A binder for this site on a GNAT family N-acetyltransferase from Bacillaceae has to cover a chemically mixed surface. A helical stretch rich in acidic side chains lies near a patch of nonpolar and basic residues, with aromatic residues in a neighboring loop. Burying such a surface strips water from charged groups, a cost that suitable partners must repay.

Target sequence: MHLIEIRRPLETDRKELQHFFDIMLKSTFDKNGIANLVEDRQMELQEKQDQLNEDFASGGKKRYFLLATDKATGDLLGCIAYGPVSALIVRETKGEFTDMLEVGTAFVHPDHQNKGIGTLLLQAILEVLKSKGIKEYCLDSGYQLAQKVWTKKLGSPYLLLEDYWGEGAHHMIWRRQMDK

The starting design is a 76-residue minibinder: MLGLSSEPPDIPYRAAMRLKFEYRPRVLEVLREAKTEEERERLAEEIKEEVAREHPEVEDDLDWLIAFFFYREEGL

This is the structural model for those sequences.
Amino acid sequence: MHLIEIRRPLETDRKELQHFFDIMLKSTFDKNGIANLVEDRQMELQEKQDQLNEDFASGGKKRYFLLATDKATGDLLGCIAYGPVSALIVRETKGEFTDMLEVGTAFVHPDHQNKGIGTLLLQAILEVLKSKGIKEYCLDSGYQLAQKVWTKKLGSPYLLLEDYWGEGAHHMIWRRQMDK
Amino acid sequence: MLGLSSEPPDIPYRAAMRLKFEYRPRVLEVLREAKTEEERERLAEEIKEEVAREHPEVEDDLDWLIAFFFYREEGL
Repeated sequence: MHLIEIRRPLETDRKELQHFFDIMLKSTFDKNGIANLVEDRQMELQEKQDQLNEDFASGGKKRYFLLATDKATGDLLGCIAYGPVSALIVRETKGEFTDMLEVGTAFVHPDHQNKGIGTLLLQAILEVLKSKGIKEYCLDSGYQLAQKVWTKKLGSPYLLLEDYWGEGAHHMIWRRQMDK
Repeated sequence: MLGLSSEPPDIPYRAAMRLKFEYRPRVLEVLREAKTEEERERLAEEIKEEVAREHPEVEDDLDWLIAFFFYREEGL
């Protein structure tokens, strides 16, 4: 029986989180058949590290992470964050989403998937946004497995960019209203 | 970030990201060393000229790319 704690990251979590990002990106790239895109994976890893730095430097005001940890072992089970909308979303929405907050960096450790941890993390981060009076948010994914998860949880995407990453490799962007 | 809120450029996003990563050390050096906005603009123009020489295929997207290179690098 897993007792799960949802909490903010501390500076003492930094090294474990950086390692977790590396594990999760390697797993994601492997499962999507793009393990050979090492430079792309390294760029994404740097982006996640930059986001964590934004959180710490701003005290959660510019970027805001939540962690799921096992209360008994302290093991990091997953994370999720919100922050300023990405350049990709701004570009592809032709500026429409420029001032929107984005929910992303939603990772659940491969050994702990399908146990409701992702739903707990999503519920928790949305409650934070709601408590701050935020009325809507967006997110995106170019990863096929994540697209299935988000479509099930959120419904159809706001924008489908067919073949964005190459033949058969789409990109999806969601827009969601708080309290719906 | 005005350069990223307009009509999308022709360059594919993944290619733009690879170029941003390639030039990131130069961008961070400019942000660290420039003392005035005028100096920052001059040094950014030098980066633009280097990109134009090394990657002539992105000529039509240069202004967008330079804005993209600096996007969210300030204040980190």

All structures and outcomes here are a model's predictions, and none is a laboratory measurement. Each trial mutates the current lead, initially the starting design, and is compared with it.

Trial 1 makes the mutation S5G, and predicted binding is essentially unchanged. S5, in the binder's N-terminal loop, only grazes target K94, G95 and T98, and glycine is similarly peripheral, near target V90, K94 and G95. The serine side chain appears to contribute little. Binder M17 also loses contact with target M43 at no evident cost. The mutation is not kept.

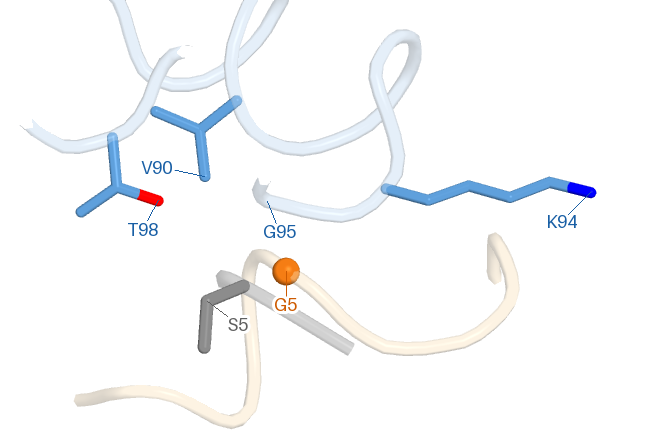
S5G near target V90, K94, G95 and T98, with the old side chain in gray, the new one in orange and target residues in blue. These views use one predicted model apiece and draw its polar contacts as dashes; the discussion ignores those that don't recur across predictions.

Trial 2 tests Y13F, which is predicted to bind much worse. Y13, in the binder's first helix, rests against target L88, R91 and Y164. Phenylalanine keeps the ring and lacks only the hydroxyl, yet the model can no longer place the binder reliably. The hydroxyl may suit the partly polar surroundings, but Y13 shows no hydrogen bond to the target, so the contacts do not explain the size of the loss.

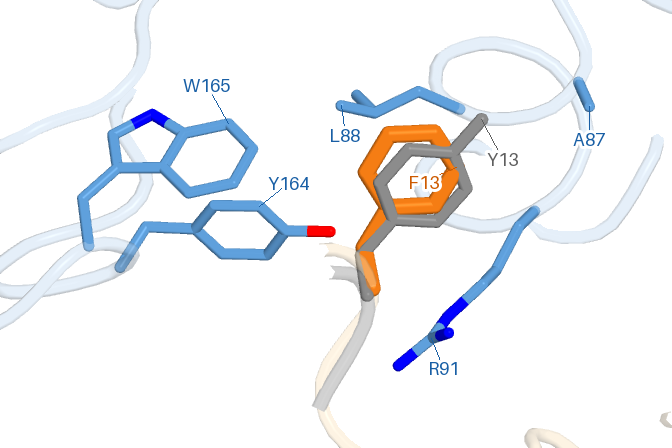
Y13F laid onto the earlier design's pose, with target A87, L88, R91, Y164 and W165.

In trial 3, I11D makes the design much less likely to bind, by the model. I11 sits in the loop before the first helix and hydrogen-bonds to target R91 through its backbone. Aspartate could in principle keep that bond and attract the arginine, but no dependable arrangement of the complex emerges. The branched, nonpolar side chain may help hold the loop in position.

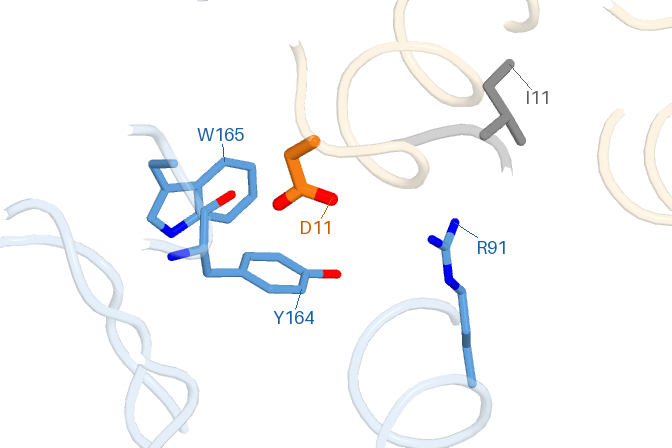
I11D laid onto the earlier design's pose, with target R91, Y164 and W165.

Trial 4 combines Y13W and F68M, and the variant is predicted to bind far worse. Tryptophan puts a larger ring system where Y13 meets target L88, R91 and Y164, while methionine replaces the third-helix ring that covers target A87. The binder's position becomes uncertain. Either mutation could be responsible, although the result is consistent with a narrow tolerance at position 13.

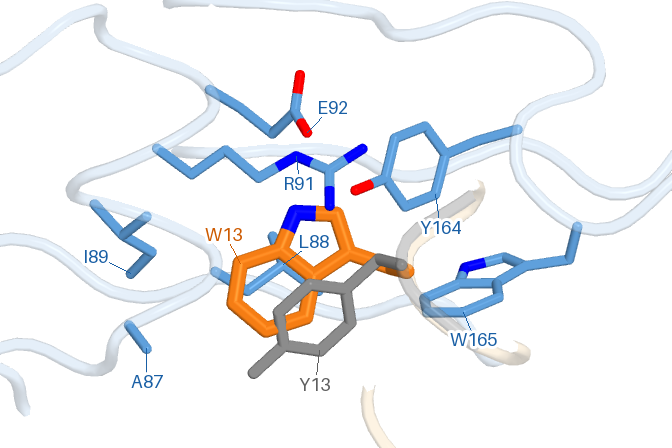
Y13W laid onto the earlier design's pose, with target residues including L88, R91, Y164 and W165.

With F21Y and R72Y, trial 5 is far less likely to bind, by the model. In the lead, F21 of the first helix lies against target M43 and Q46, and R72 of the third helix contacts target P84 and hydrogen-bonds to the backbone of V85. The variant has no reliable placement. An added hydroxyl at 21 and the loss of arginine's long reach at 72 are both possible causes, and the trial cannot separate them.

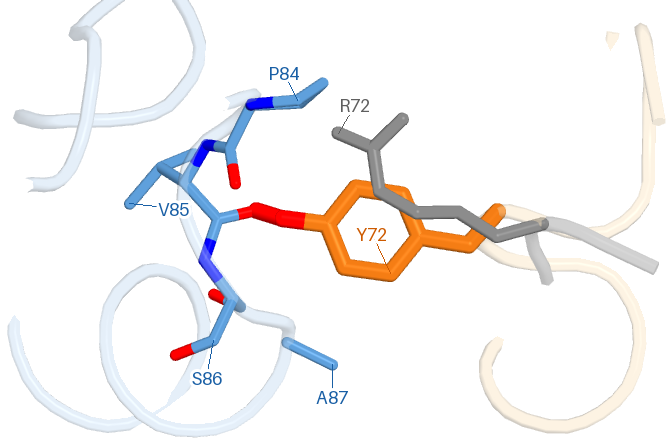
R72Y with target P84, V85, S86 and A87.

Trial 6 introduces M17K, which is predicted to bind better. M17, in the first helix, makes a nonpolar contact with target M43, whereas K17 forms salt bridges with target E44 and E47. Lysine is similarly long and flexible but ends in a positive charge, which probably suits this acidic helix better. Elsewhere, binder L4 gains contact with target V90 and binder Y71 with target S86, while binder R14 fits less closely against target D40 but keeps its salt bridge. This variant becomes the current lead.

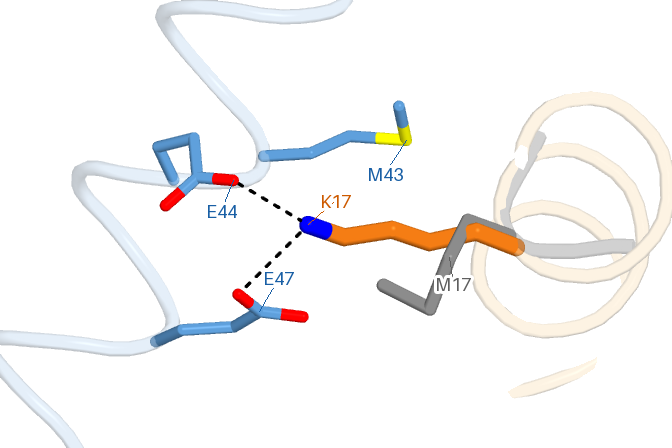
M17K with target M43, E44 and E47.

In trial 7, the R18H variant is predicted to bind much worse. R18, next to the new lysine, forms a salt bridge with target D40 and lies along target M43. Histidine is shorter and mostly uncharged at neutral pH, and the model finds no settled position for the binder. In this background, the lost charge pair seems to go uncompensated.

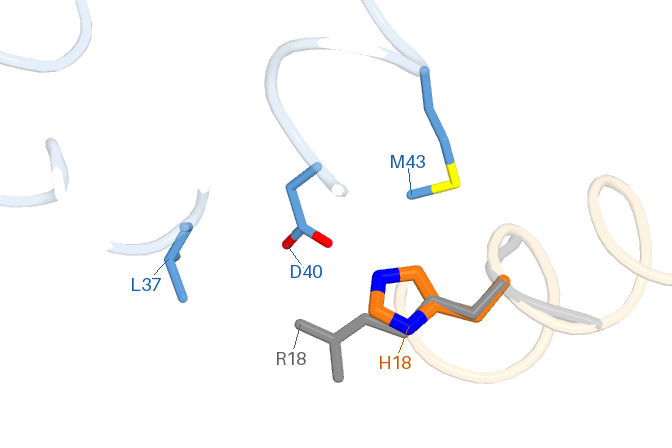
R18H laid onto the earlier design's pose, with target L37, D40 and M43.

Trial 8 pairs F21I with G75Q and is much less likely to bind, by the model. Isoleucine keeps the contact with target M43 but does not reach Q46 as the ring of F21 does. At the end of the third helix, G75 only brushes target K62, and glutamine adds just a marginal approach to target E54. Binder Y71 also loses target S86. Reduced coverage at 21 is a plausible cause, but neither mutation is isolated.

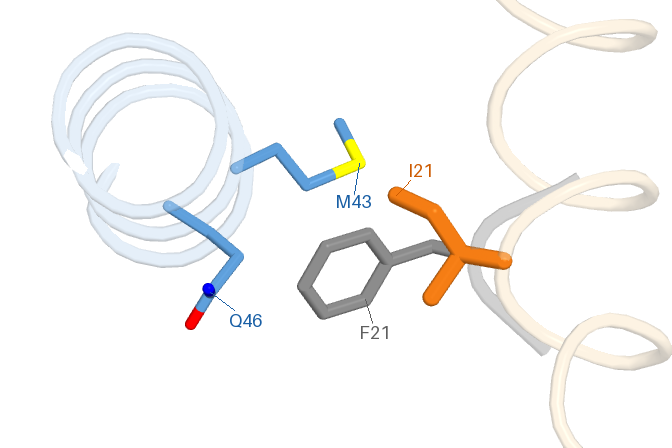
F21I with target M43 and Q46.

Trial 9 applies P9A, R14F and R18K together, and the design is predicted to bind far worse. In the lead, loop residue P9 rests on target R91. First-helix R14 forms a salt bridge with target D40 and engages target W165 through both side-chain contact and a hydrogen bond to its backbone, while R18 also pairs with D40. The mutations loosen the loop, remove the charge at 14 and shorten the cation at 18. The complex is too uncertain to show which change matters most.

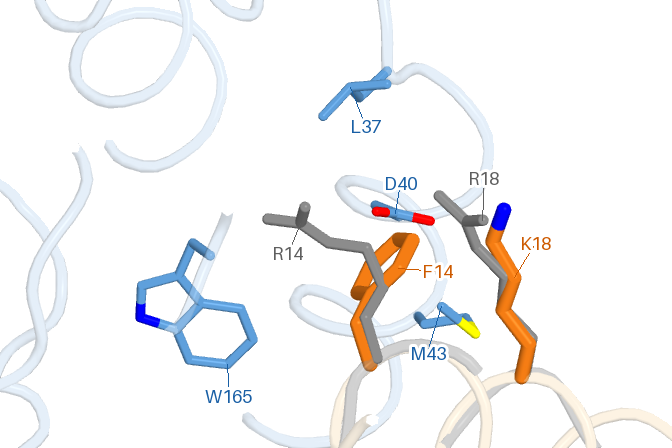
R14F and R18K laid onto the earlier design's pose, with target L37, D40, M43 and W165.

Trial 10 combines P8K, R18H and E46G, and the result is more likely to bind, by the model. Loop residue P8 has no steady target contact in the current lead, whereas K8 lies against target E92 and forms a salt bridge with it. H18 trades the arginine's salt bridge to target D40 for a hydrogen bond, keeps M43 and adds E39. Binder position 46, in the second helix, has no lasting contact before or after. Binder Y13 gains target A87 and binder R24 gains target Q46, though binder R72 now sits near the like-charged target R63.

Since R18H alone is strongly unfavorable on the same lead, P8K, E46G or both must account for the difference from trial 7. The new salt bridge makes K8 the more obvious candidate, but it is not tested separately. All three mutations are carried forward.

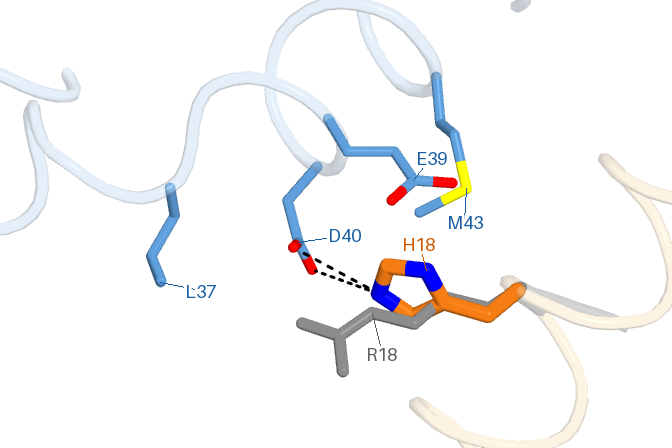
R18H with target L37, E39, D40 and M43.

In trial 11, L4G with R14S is predicted to bind much worse. L4, in the N-terminal loop, covers target A87 and V90, and R14 pairs with target D40 while resting on W165. Glycine and serine are too small to reproduce these contacts, and the model cannot dock the variant with confidence. As in trial 9, R14 is lost alongside another change, so its importance is suggested without being established.

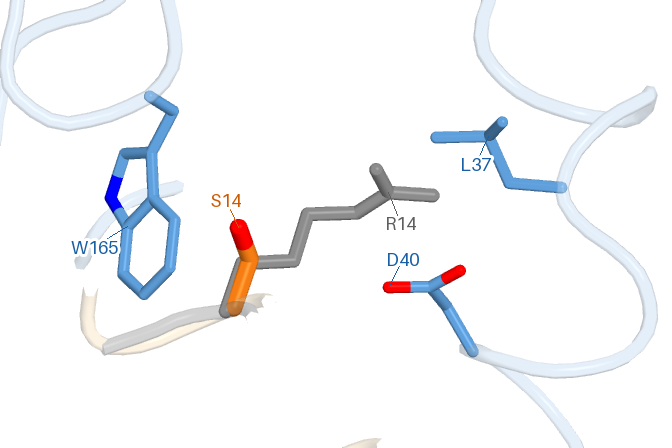
R14S laid onto the earlier design's pose, with target L37, D40 and W165.

The trial 12 mutations, H18K, Y71W and L76R, leave the design far less likely to bind, by the model. K18 retains target M43 but loses the contact with E39 and the hydrogen bond to D40. In the third helix, W71 keeps target A87 and reaches V90, but gives up the tyrosine's contact with S86 and its hydrogen bond to the V85 backbone. At the C-terminus, R76 forms a salt bridge with target D50, which leucine only skims. Binder Y13 also loses target A87. The lost hydrogen bonds may outweigh the new charge pair.

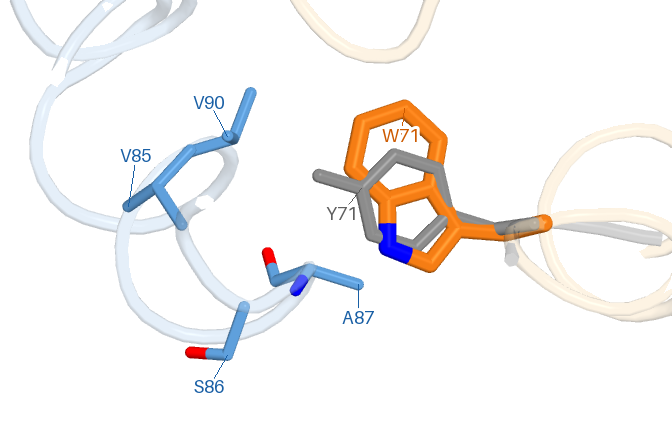
Y71W with target V85, S86, A87 and V90.

Trial 13 tests S6K, and the variant is about as likely to bind as the lead, by the model. Loop residue S6 lightly touches target K94 and G95, and lysine stays at the fringe of K94. Binder R24 loses contact with target Q46. With no acidic partner engaged, the added charge appears to offer nothing, and the lead stays as it is.

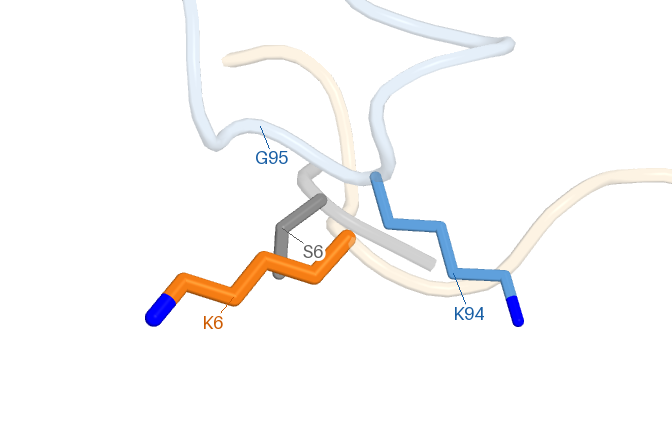
S6K near target K94 and G95.

Trial 14 makes Y13Q and R72K, and this pair is predicted to bind far worse. In the current lead, Y13 nestles among target A87, L88, R91, Y164 and W165, while R72 contacts target P84 and pairs with E54, close to R63. Glutamine is polar but has no ring, and lysine keeps the charge without arginine's flat guanidinium group. No trustworthy pose results. The earlier substitutions make position 13 a suspect, though R72K may contribute.

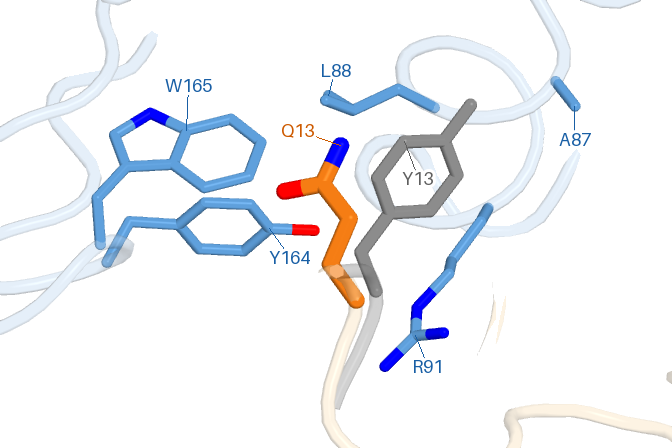
Y13Q laid onto the earlier design's pose, with target A87, L88, R91, Y164 and W165.

In trial 15, G75R is much less likely to bind, by the model. G75 only brushes target K62, and the arginine finds no steady partner. The binder shifts, and its Y13, H18 and R24 lose contact with target A87, E39 and Q46, respectively. One interpretation is that R72 already occupies the site by target E54, so a further cation near target K62 and R63 meets crowding and repulsion.

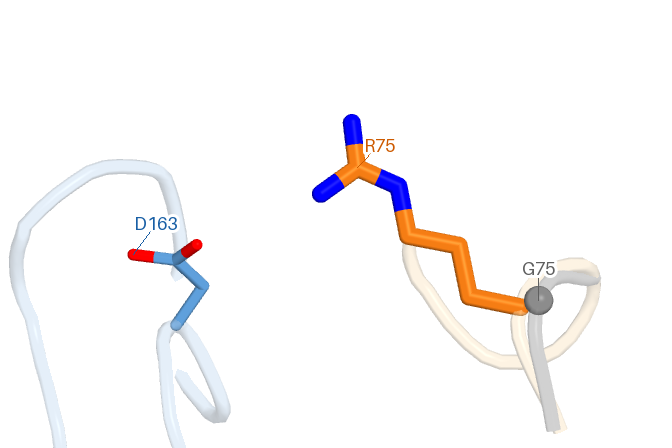
G75R with target D163, with the old binder laid onto the new pose.

Trial 16 combines S6D and F21W, with no appreciable change in predicted binding. D6 remains at the edge of target K94 and G95, as serine does. F21 contacts target M43 in this lead, and the larger W21 extends to E39 and Q46 as well. Binder H18 gains a hydrogen bond to target E39, while binder Y13 loses target A87. There seems to be room for a larger ring, but the added contacts bring no net benefit, and neither mutation is kept.

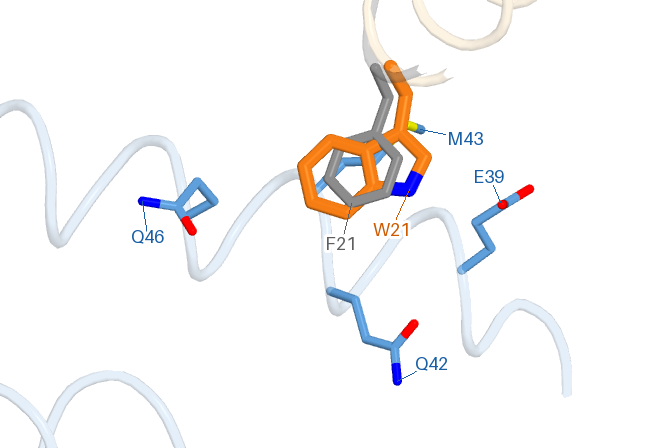
F21W with target E39, Q42, M43 and Q46.

Trial 17 introduces S6P, which is predicted to bind much worse. The binder's placement becomes unreliable, although S6 makes only glancing contact with target K94 and G95. Because lysine and aspartate are tolerated here, the likely cause is proline's restricted backbone, which could misdirect the loop carrying binder L4, K8 and P9.

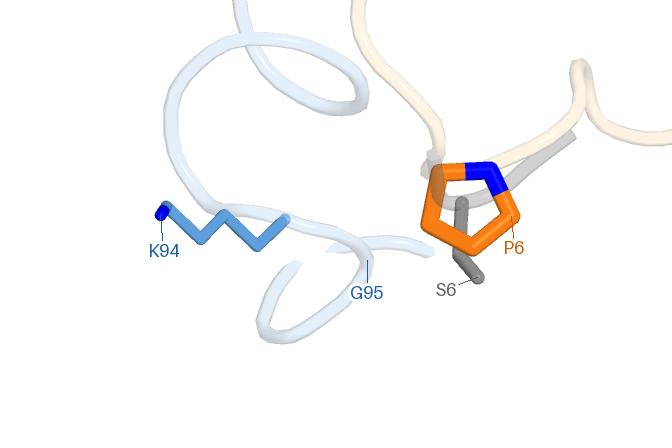
S6P near target K94 and G95.

With R72D and G75R together, trial 18 is predicted to bind better. D72 makes no steady target contact. R75, about one helical turn along, takes over the former role of R72, pairing with target E54 and resting on P84, still near R63. It also adds a backbone hydrogen bond to target K62, which glycine only approaches. Binder Y13 loses target A87, and binder R24 loses target Q46. The contrast with trial 15 shows that G75R depends on the change at 72, probably because aspartate vacates the site and reduces the local positive charge. Both mutations are kept.

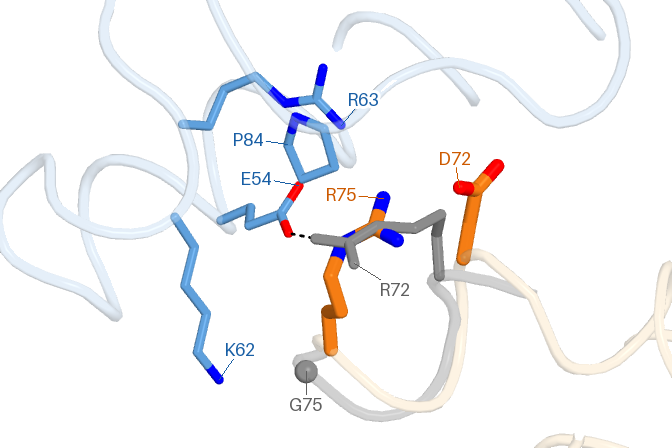
G75R and R72D with target E54, K62, R63 and P84.

The trial 18 variant is the best design overall. It carries P8K, M17K, R18H, E46G, R72D and G75R, is predicted to bind far better than the starting design, and has a confidently modelled interface.

Final sequence: MLGLSSEKPDIPYRAAKHLKFEYRPRVLEVLREAKTEEERERLAEGIKEEVAREHPEVEDDLDWLIAFFFYDEERL

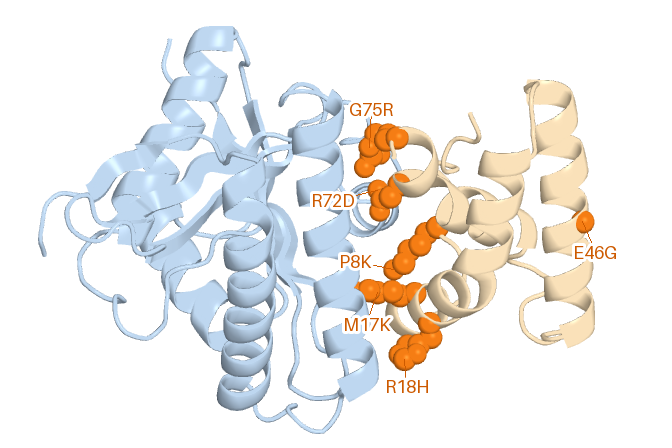
The whole final complex, with the target in pale blue, the binder in pale orange and side chains that differ from the start as orange spheres.

The predictions favor a binder whose first helix meets the target's acidic helix with well-placed cations: R14 at target D40, K17 at target E44 and E47, and R24 at target D50. Of these, only the benefit of K17 is isolated. Binder position 18 supplies a polar partner for target D40, with histidine favored only in the company of P8K and E46G. An aromatic ring at binder position 21, phenylalanine or possibly tryptophan, covers target M43. Tyrosine is the only residue supported at binder position 13, among target L88, R91, Y164 and W165.

On the neighboring patch, the modelled interface uses nonpolar and aromatic side chains, with binder L4, F68 and Y71 around target A87 and binder P9 and W64 against target R91. The binder's I11 backbone bonds to that same arginine, and its K8 pairs with target E92. Near target E54 and P84, the predictions favor a single arginine, best placed at binder position 75 with aspartate at 72. They disfavor arginines at both positions, aspartate at 11, proline at 6 and even a conservative replacement of Y13, and they show no gain from adding charge at the peripheral position 6.